# Designing a minibinder for biotin carboxyl carrier protein

The target is the biotin carboxyl carrier protein of bacterial acetyl-CoA carboxylase.

Target sequence: MKPEELKSFVQFMKENDLTELEVKGVNLHLKLKKKDQKIESELSEEEDFVKITSPLIGTFYRAPSPASPPFVEIDREVKEGDTLCIVEAMKVMNKIKAEKSGVIKKILAENGKIVEYGQLLFLIEPT

Starting binder: GRERFLRAAIKLILKILLVIIDKAPDSKEKREIKKKIKKALKDLENGKGDIREGRRDANEIMKLMAKIGEPFVFTIRKPDVSLYFEADDQ

Folding the sequences together gives this model.
Amino acid sequence: MKPEELKSFVQFMKENDLTELEVKGVNLHLKLKKKDQKIESELSEEEDFVKITSPLIGTFYRAPSPASPPFVEIDREVKEGDTLCIVEAMKVMNKIKAEKSGVIKKILAENGKIVEYGQLLFLIEPT
Amino acid sequence: GRERFLRAAIKLILKILLVIIDKAPDSKEKREIKKKIKKALKDLENGKGDIREGRRDANEIMKLMAKIGEPFVFTIRKPDVSLYFEADDQ
């Protein structure tokens, strides 16, 4: 979505005394909200999100052990190189790391379940 | 009032959907959806649109978008009033 399009929506909102807009779609999350006499915008198009996929077939784990807290949660800020999960194959624990800094927006695999090669595991909104 | 808020909110939904559909791959469905959006906006701008008709048109358009894999949910507010809008699931 282009900056001029966002500006036109903001102007329309101001002219009509609308203070907040949220649009949720498959590949789009747009937020426009009035704060301190101006409308701030937050646009997330999932086409720009970093997709973290499994490099192999294995069992997906969100934590280093059953008693440990997960490596990451939704809305957690991560840095490039941070461990996101483990995929265990043939008794080998493969750490899957963030490819870029950003915020975890979706976790698309279930703890303890098998994931396939190329299966989408995380969506990261880059910062 | 409430009718003025609903009319503005529906116009905004349609304007945003028009931008979204314009970026979709060219198809017969895209062209049909785009035509419906433009007509609904024109009706609302010309004052011919009963707000109930405008709301029905937006719902139909969002159903068509959901059928092509583009479902959307809108939340729109002004002071003391909120609209949550989603295609009918009935």
């Amino acid at each position: 979505m282009k900056p001029e399009e966002l500006k036109s929506f903001v102007q329309f909102m101001k002219e009509n005394d609308l203070t907040e807009l949220e649009v949720k779609g498959v590949n789009l999350h747009l937020k426009l909200k009035k704060k301190d006499q101006k409308i701030e915008s937050e646009l997330s198009e999932e086409e720009d999100f970093v997709k973290i996929t499994s490099p192999l077939i294995g069992t997906f784990y969100r934590a280093p052990s059953p008693a440990s807290p997960p490596f990451v949660e939704i809305d957690r800020e991560v840095k490039e190189g941070d461990t996101l999960c483990i995929v265990e194959a043939m008794k080998v624990m493969n750490k899957i790391k963030a490819e870029k800094s950003g915020v975890i927006k979706k976790i698309l695999a279930e703890n303890g379940k098998i994931v396939e090669y190329g299966q989408l595991l995380f969506l990261i909104e880059p910062t | 009032g409430r009718e003025r808020f609903l009319r503005a909110a529906i116009k905004l939904i349609l304007k945003i959907l028009l931008v979204i559909i314009d970026k979709a791959p060219d198809s017969k469905e895209k062209r049909e959806i785009k035509k419906k959006i433009k007509k609904a906006l024109k009706d609302l701008e010309n004052g011919k649109g009963d707000i109930r008709e405008g709301r029905r048109d937006a719902n139909e358009i969002m159903k068509l978008m959901a059928k092509i894999g583009e479902p959307f949910v809108f939340t729109i507010r002004k002071p003391d009033v909120s609209l949550y809008f989603e295609a009918d699931d009935q």

All structures and outcomes here are predicted by a structural model, and none has been confirmed by measurement.

## The first helix, the strand and the loop before it

What does Lys15Met/Val73Thr do to the starting binder? Computed binding goes up, and this mutant becomes the current lead. On the binder's first helix, Lys15 touched only the target's Phe12, whereas Met15 reaches Phe9 too. On the binder's strand, Thr73 keeps the backbone hydrogen bond to the target's Lys24. A greasy methionine plausibly suits two aromatic rings, but neither substitution is tested alone.

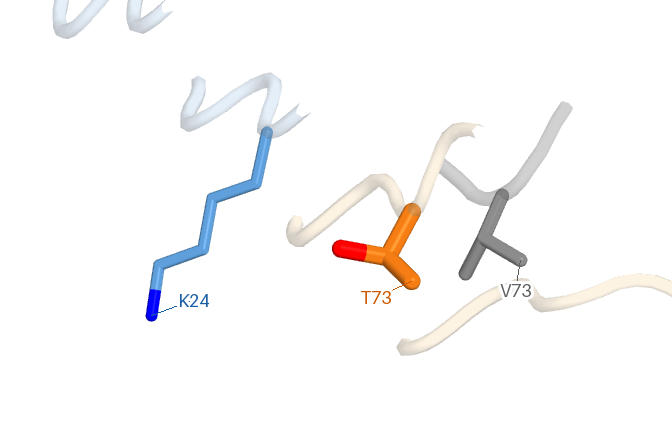
Val73Thr beside the target's Lys24, with the old side chain gray, the new one orange and target residues blue. Only one of the repeated predictions is pictured each time, with dashes for its possible hydrogen bonds; the text follows the consensus of the predictions, so the two can differ.

How does Lys78Glu, at the end of the binder's strand, compare with the current lead? It lowers computed binding and is dropped. Both side chains only graze the target's Asp17 and Thr19, so the likely cost is a negative charge placed near Asp17.

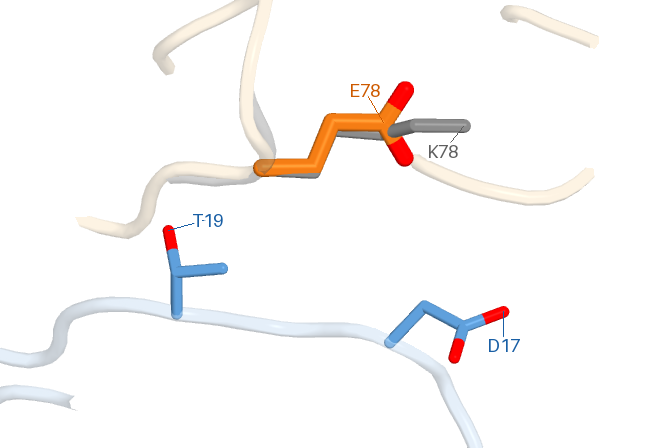
Lys78Glu with the target's Asp17 and Thr19.

What happens when Ala8Met/Glu70Leu alters the first helix and the loop together? Computed binding goes down, so neither substitution is kept. Met8 lies against the target's Phe12 and Asn16, as alanine did. Leu70 gives up a salt bridge to the target's Lys51 and finds no stable replacement. That loss may explain the drop, though the methionine could contribute.

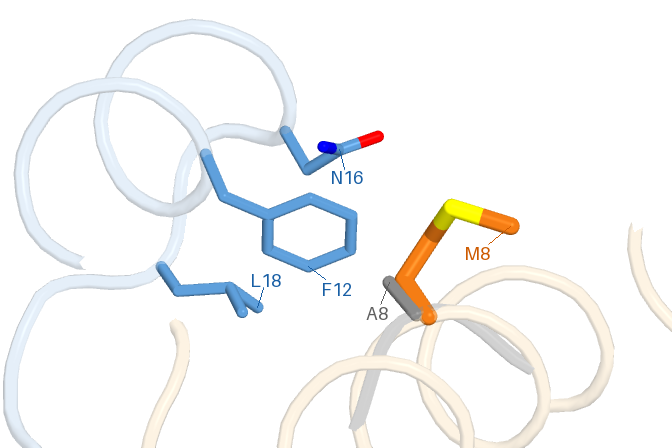
Ala8Met with the target's Phe12, Asn16 and Leu18.

Does Gly69Leu, in the same loop, make a difference? Computed binding is essentially unchanged, and glycine stays. Gly69 brushed the target's Val26 and Lys51, while leucine has no lasting partner. The binder's Glu70 gains contacts with the target's Gly25 and Val26, but Pro71 loses Val26 and Phe72 loses Val23. These changes may cancel out.

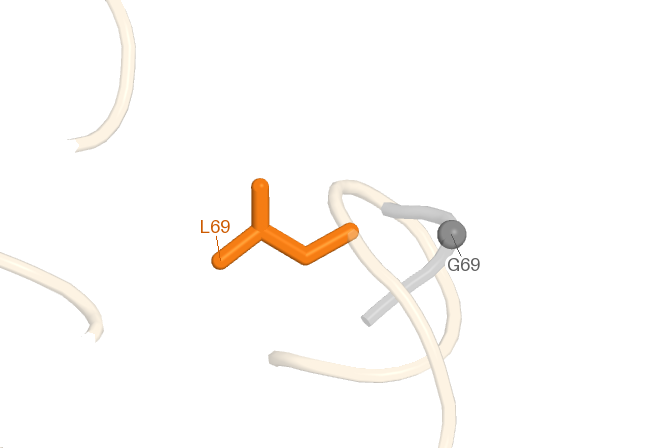
Gly69Leu, with the old binder laid onto the new pose and no target residue near enough to draw.

What about Thr73Tyr on the strand? Computed binding holds about level, and the current lead keeps threonine. Tyrosine preserves the backbone hydrogen bond to the target's Lys24 and also rests against that residue. The extra contact brings no clear benefit, suggesting that this position works mainly through its backbone.

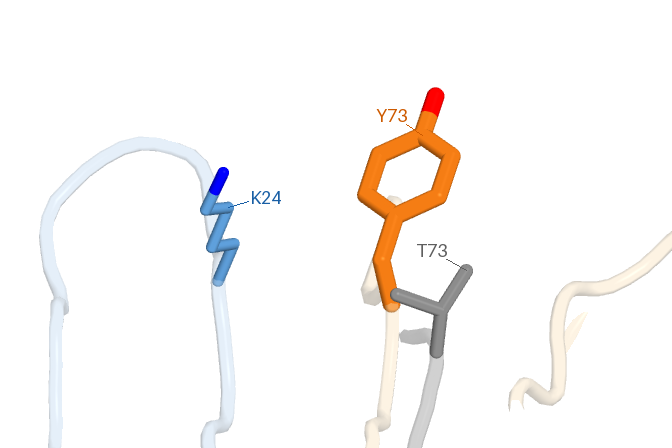
Thr73Tyr beside the target's Lys24.

## Along the strand and the neighboring helix

How does the binder respond to Ala8Trp/Arg77Gln? Computed binding falls sharply, and the mutant is discarded. The model cannot place it reliably on the target. In the current lead, Ala8 sits against the target's Phe12 and Asn16, while Arg77 forms backbone hydrogen bonds with Thr19 and Glu20 and a salt bridge with Glu20. Tryptophan may be too bulky, and glutamine lacks the charge, but their effects cannot be separated.

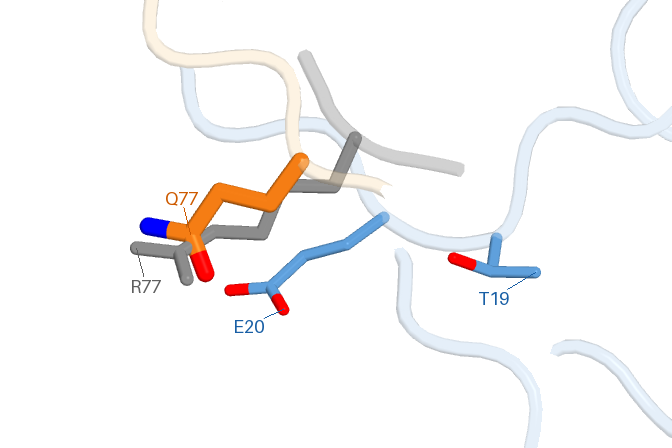
Arg77Gln near the target's Thr19 and Glu20, with the mutant laid onto the earlier design's pose.

What follows from adding one hydroxyl group with Phe74Tyr? Computed binding goes down steeply, so phenylalanine stays. Phe74 presses against the target's Val23, whereas the mutant has no trustworthy bound arrangement. The hydroxyl may crowd this nonpolar site or be buried without a hydrogen-bonding partner.

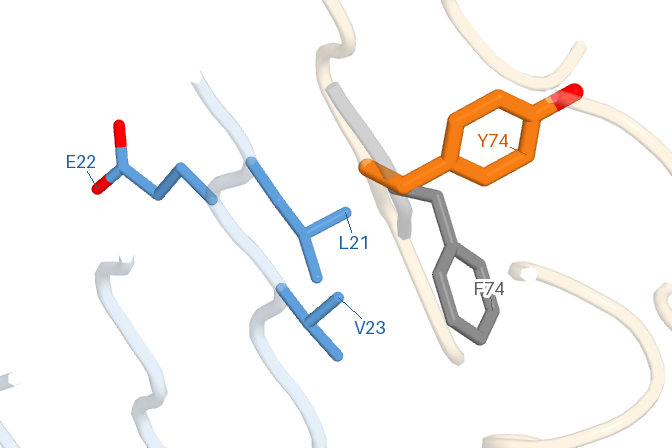
Phe74Tyr with the target's Leu21, Glu22 and Val23.

Where does Phe72Tyr/Arg77Asn leave the design? With lower computed binding, and the current lead stands. The binder shifts on the target, and residue 72 trades the target's Val23 for Lys24 while keeping Gly25 and Leu28. Asn77 retains the backbone bonds but swaps the salt bridge to the target's Glu20 for a hydrogen bond. Either the more polar ring or the lost charge could be responsible.

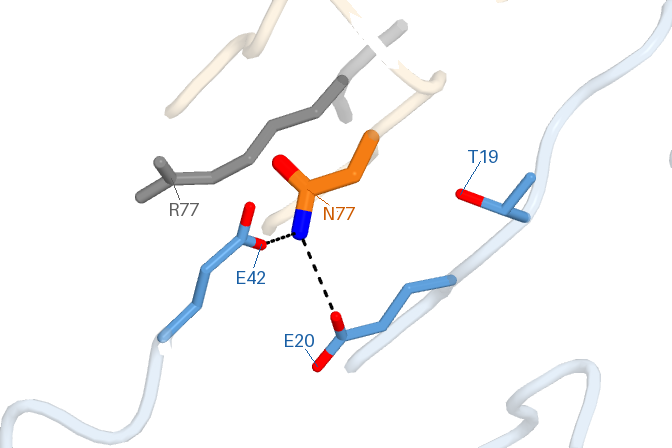
Arg77Asn with the target's Thr19, Glu20 and Glu42.

What is the effect of Lys23Thr/Arg77Glu, one on the helix and one on the strand? Computed binding drops a long way, and both are set aside. Thr23 loses the salt bridge that lysine made with the target's Glu5. Glu77 keeps its backbone bonds but puts a negative charge beside the target's Glu20. Two attractions disappear and a repulsion appears, which together probably account for the result.

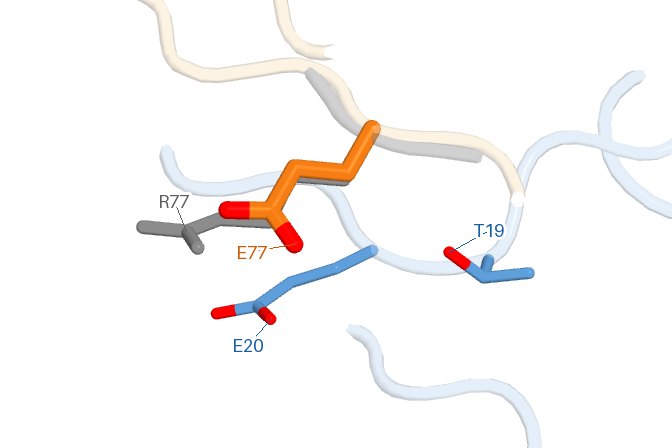
Arg77Glu with the target's Thr19 and Glu20.

How does Ile76Asn fare, further along the strand than Phe74? Computed binding goes far down, and isoleucine is retained. Ile76 nestles against the target's Leu18 and Leu21, but with asparagine no reliable complex emerges. A polar amide is probably a poor substitute for hydrocarbon between two leucines.

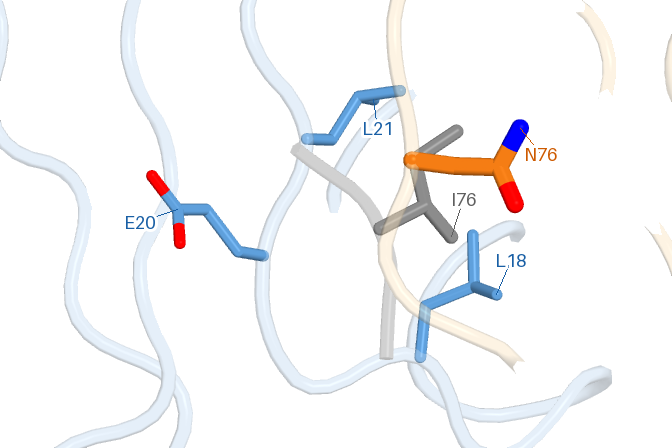
Ile76Asn with the target's Leu18, Glu20 and Leu21.

## The strand and its tip

What does Lys78Ala do? It raises computed binding, making this mutant the current lead. Alanine lightly touches the target's Asp17 and Thr19, as lysine did, and now Leu18 as well. So small a change in contacts explains little. Given the glutamate result, the position may prefer a small, neutral side chain.

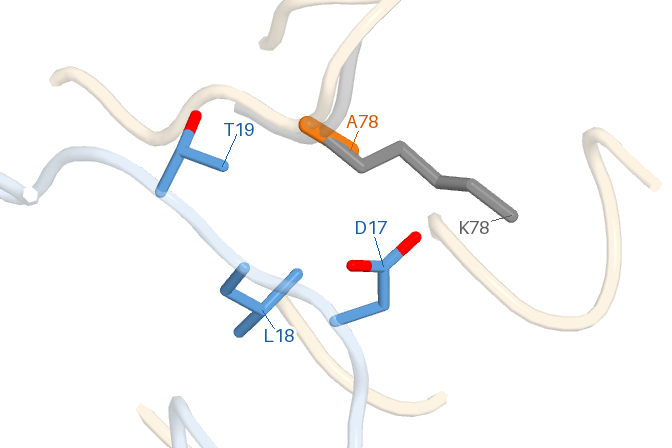
Lys78Ala with the target's Asp17, Leu18 and Thr19.

What comes of three strand substitutions, Thr73Asn/Phe74Val/Ile76Lys? Computed binding plunges, and none is carried forward. The model finds no dependable fit, so the new contacts are unknown. Valine shrinks the side chain that covered the target's Val23, lysine brings charge to the site facing Leu18 and Leu21, and asparagine is less suited to strands than threonine. Any of these could contribute.

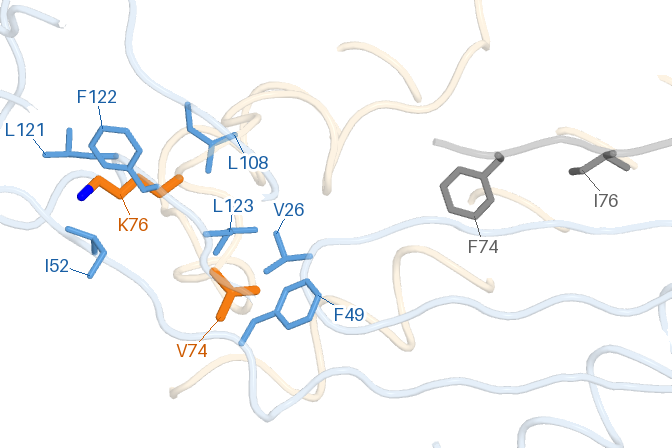
Phe74Val and Ile76Lys, with the mutant laid onto the earlier design's pose, near target residues including Val26, Phe49, Ile52 and Leu108.

How does Lys23His/Ala78Tyr compare? Computed binding is much lower, and the current lead remains. His23 only skims the target's Lys2 and Glu5, without the salt bridge. Tyr78 leans on the target's Leu18, but the binder's Phe5 loses Leu18 and Pro79 loses Thr19. Both the missing charge pair and rearrangement around the large ring may matter.

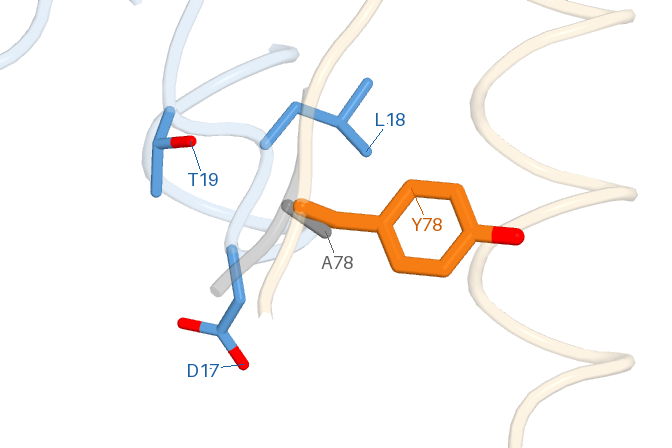
Ala78Tyr with the target's Asp17, Leu18 and Thr19.

## The helix face and its surroundings

What happens with Met15Phe/Ala78Val? Computed binding goes down heavily, so both are dropped. Phe15 keeps the target's Phe9 but loses Phe12, while Val78 makes the same faint contacts as alanine. The binder's Phe5 also leaves the target's Leu18, and Ile16 leaves Val23. A rigid ring may fit less well than flexible methionine, though valine's share is unknown.

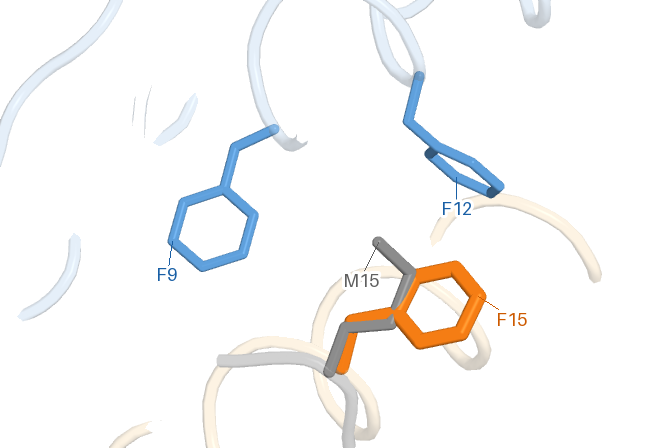
Met15Phe with the target's Phe9 and Phe12.

And Lys11Arg/Ile16Val/Pro71Ile? Computed binding goes up, and all three enter the current lead. Arg11 lies on the target's Phe12, as lysine did. The smaller Val16 keeps the target's Phe9 and Val23 but releases Leu21. In the loop, residue 71 moves from the target's Val26 to Leu108, and the binder's Phe72 loses Val23. The new hydrophobic pairing with Leu108 may help, but no substitution can be credited individually.

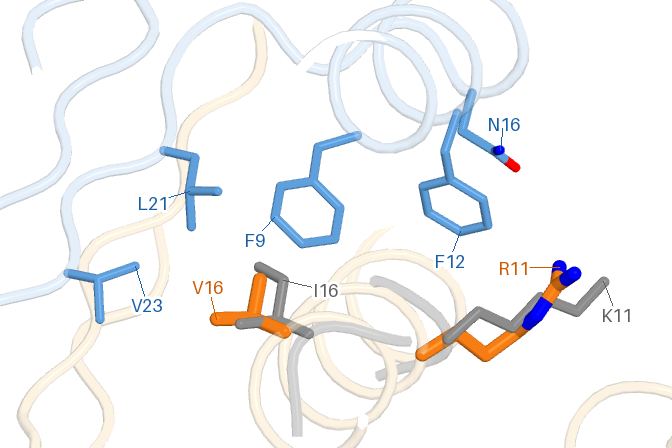
Ile16Val and Lys11Arg with the target's Phe9, Phe12, Asn16, Leu21 and Val23.

What does Val16Trp do on this helix face? Computed binding falls drastically, and valine stays. Val16 fits against the target's Phe9 and Val23, whereas the tryptophan mutant cannot be positioned with confidence. A space that accepts isoleucine or valine is probably too tight for a double ring.

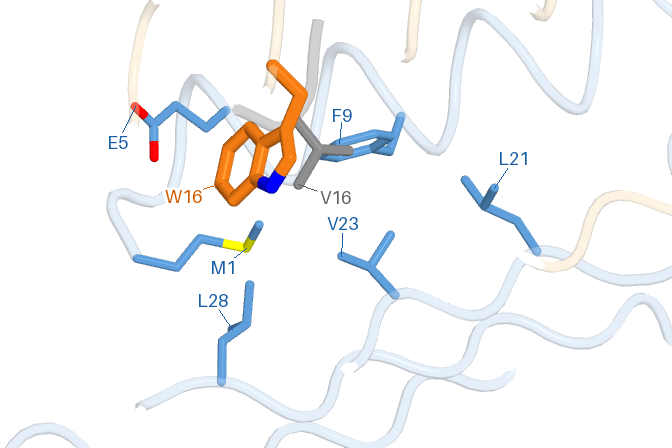
Val16Trp with target residues including Phe9, Leu21, Val23 and Leu28.

## What the target asks of a binder

The best design carries Lys11Arg/Lys15Met/Ile16Val/Pro71Ile/Val73Thr/Lys78Ala. Its computed binding is far above that of the starting binder, and its interface is predicted with confidence.

Final binder: GRERFLRAAIRLILMVLLVIIDKAPDSKEKREIKKKIKKALKDLENGKGDIREGRRDANEIMKLMAKIGEIFTFTIRAPDVSLYFEADDQ

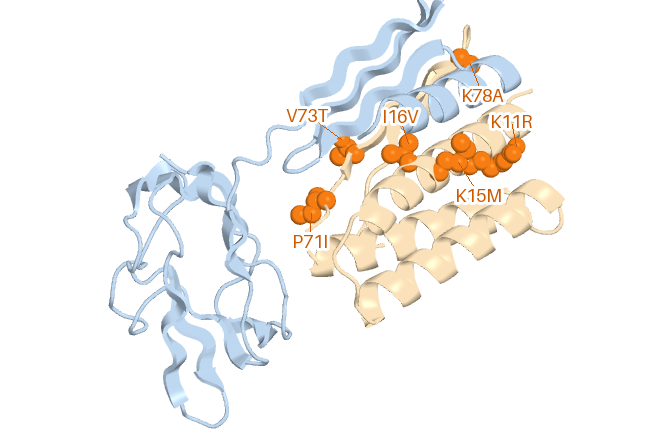
The whole final complex, with the target pale blue, the binder pale orange and side chains that differ from the start as orange spheres.

The predictions favor a nonpolar helix face beside a strand that pairs with the target's backbone. On the helix, the binder's Phe5, Ala8, Leu12, Met15, Val16, Val19 and Ile20 cover the target's Phe9, Phe12, Leu18, Leu21 and neighboring residues. Position 16 suits a modest aliphatic side chain, and methionine at 15 reaches both rings.

On the strand, binder positions 73, 75 and 77 supply backbone hydrogen bonds, with threonine or tyrosine accepted at 73. Between them, the model prefers phenylalanine at 74 and hydrophobic isoleucine at 76. Alanine is the best residue tried at 78.

Around this core, the favored designs keep Lys23, Glu70 and Arg77 paired with the target's Glu5, Lys51 and Glu20, respectively, although these positions change only alongside other substitutions. The predictions argue against tryptophan at 16, a hydroxyl on the ring at 74, a polar residue at 76 and negative charge at 78. With less certainty, they also discourage bulk at 8, 15 and 78 and an acidic residue at 77.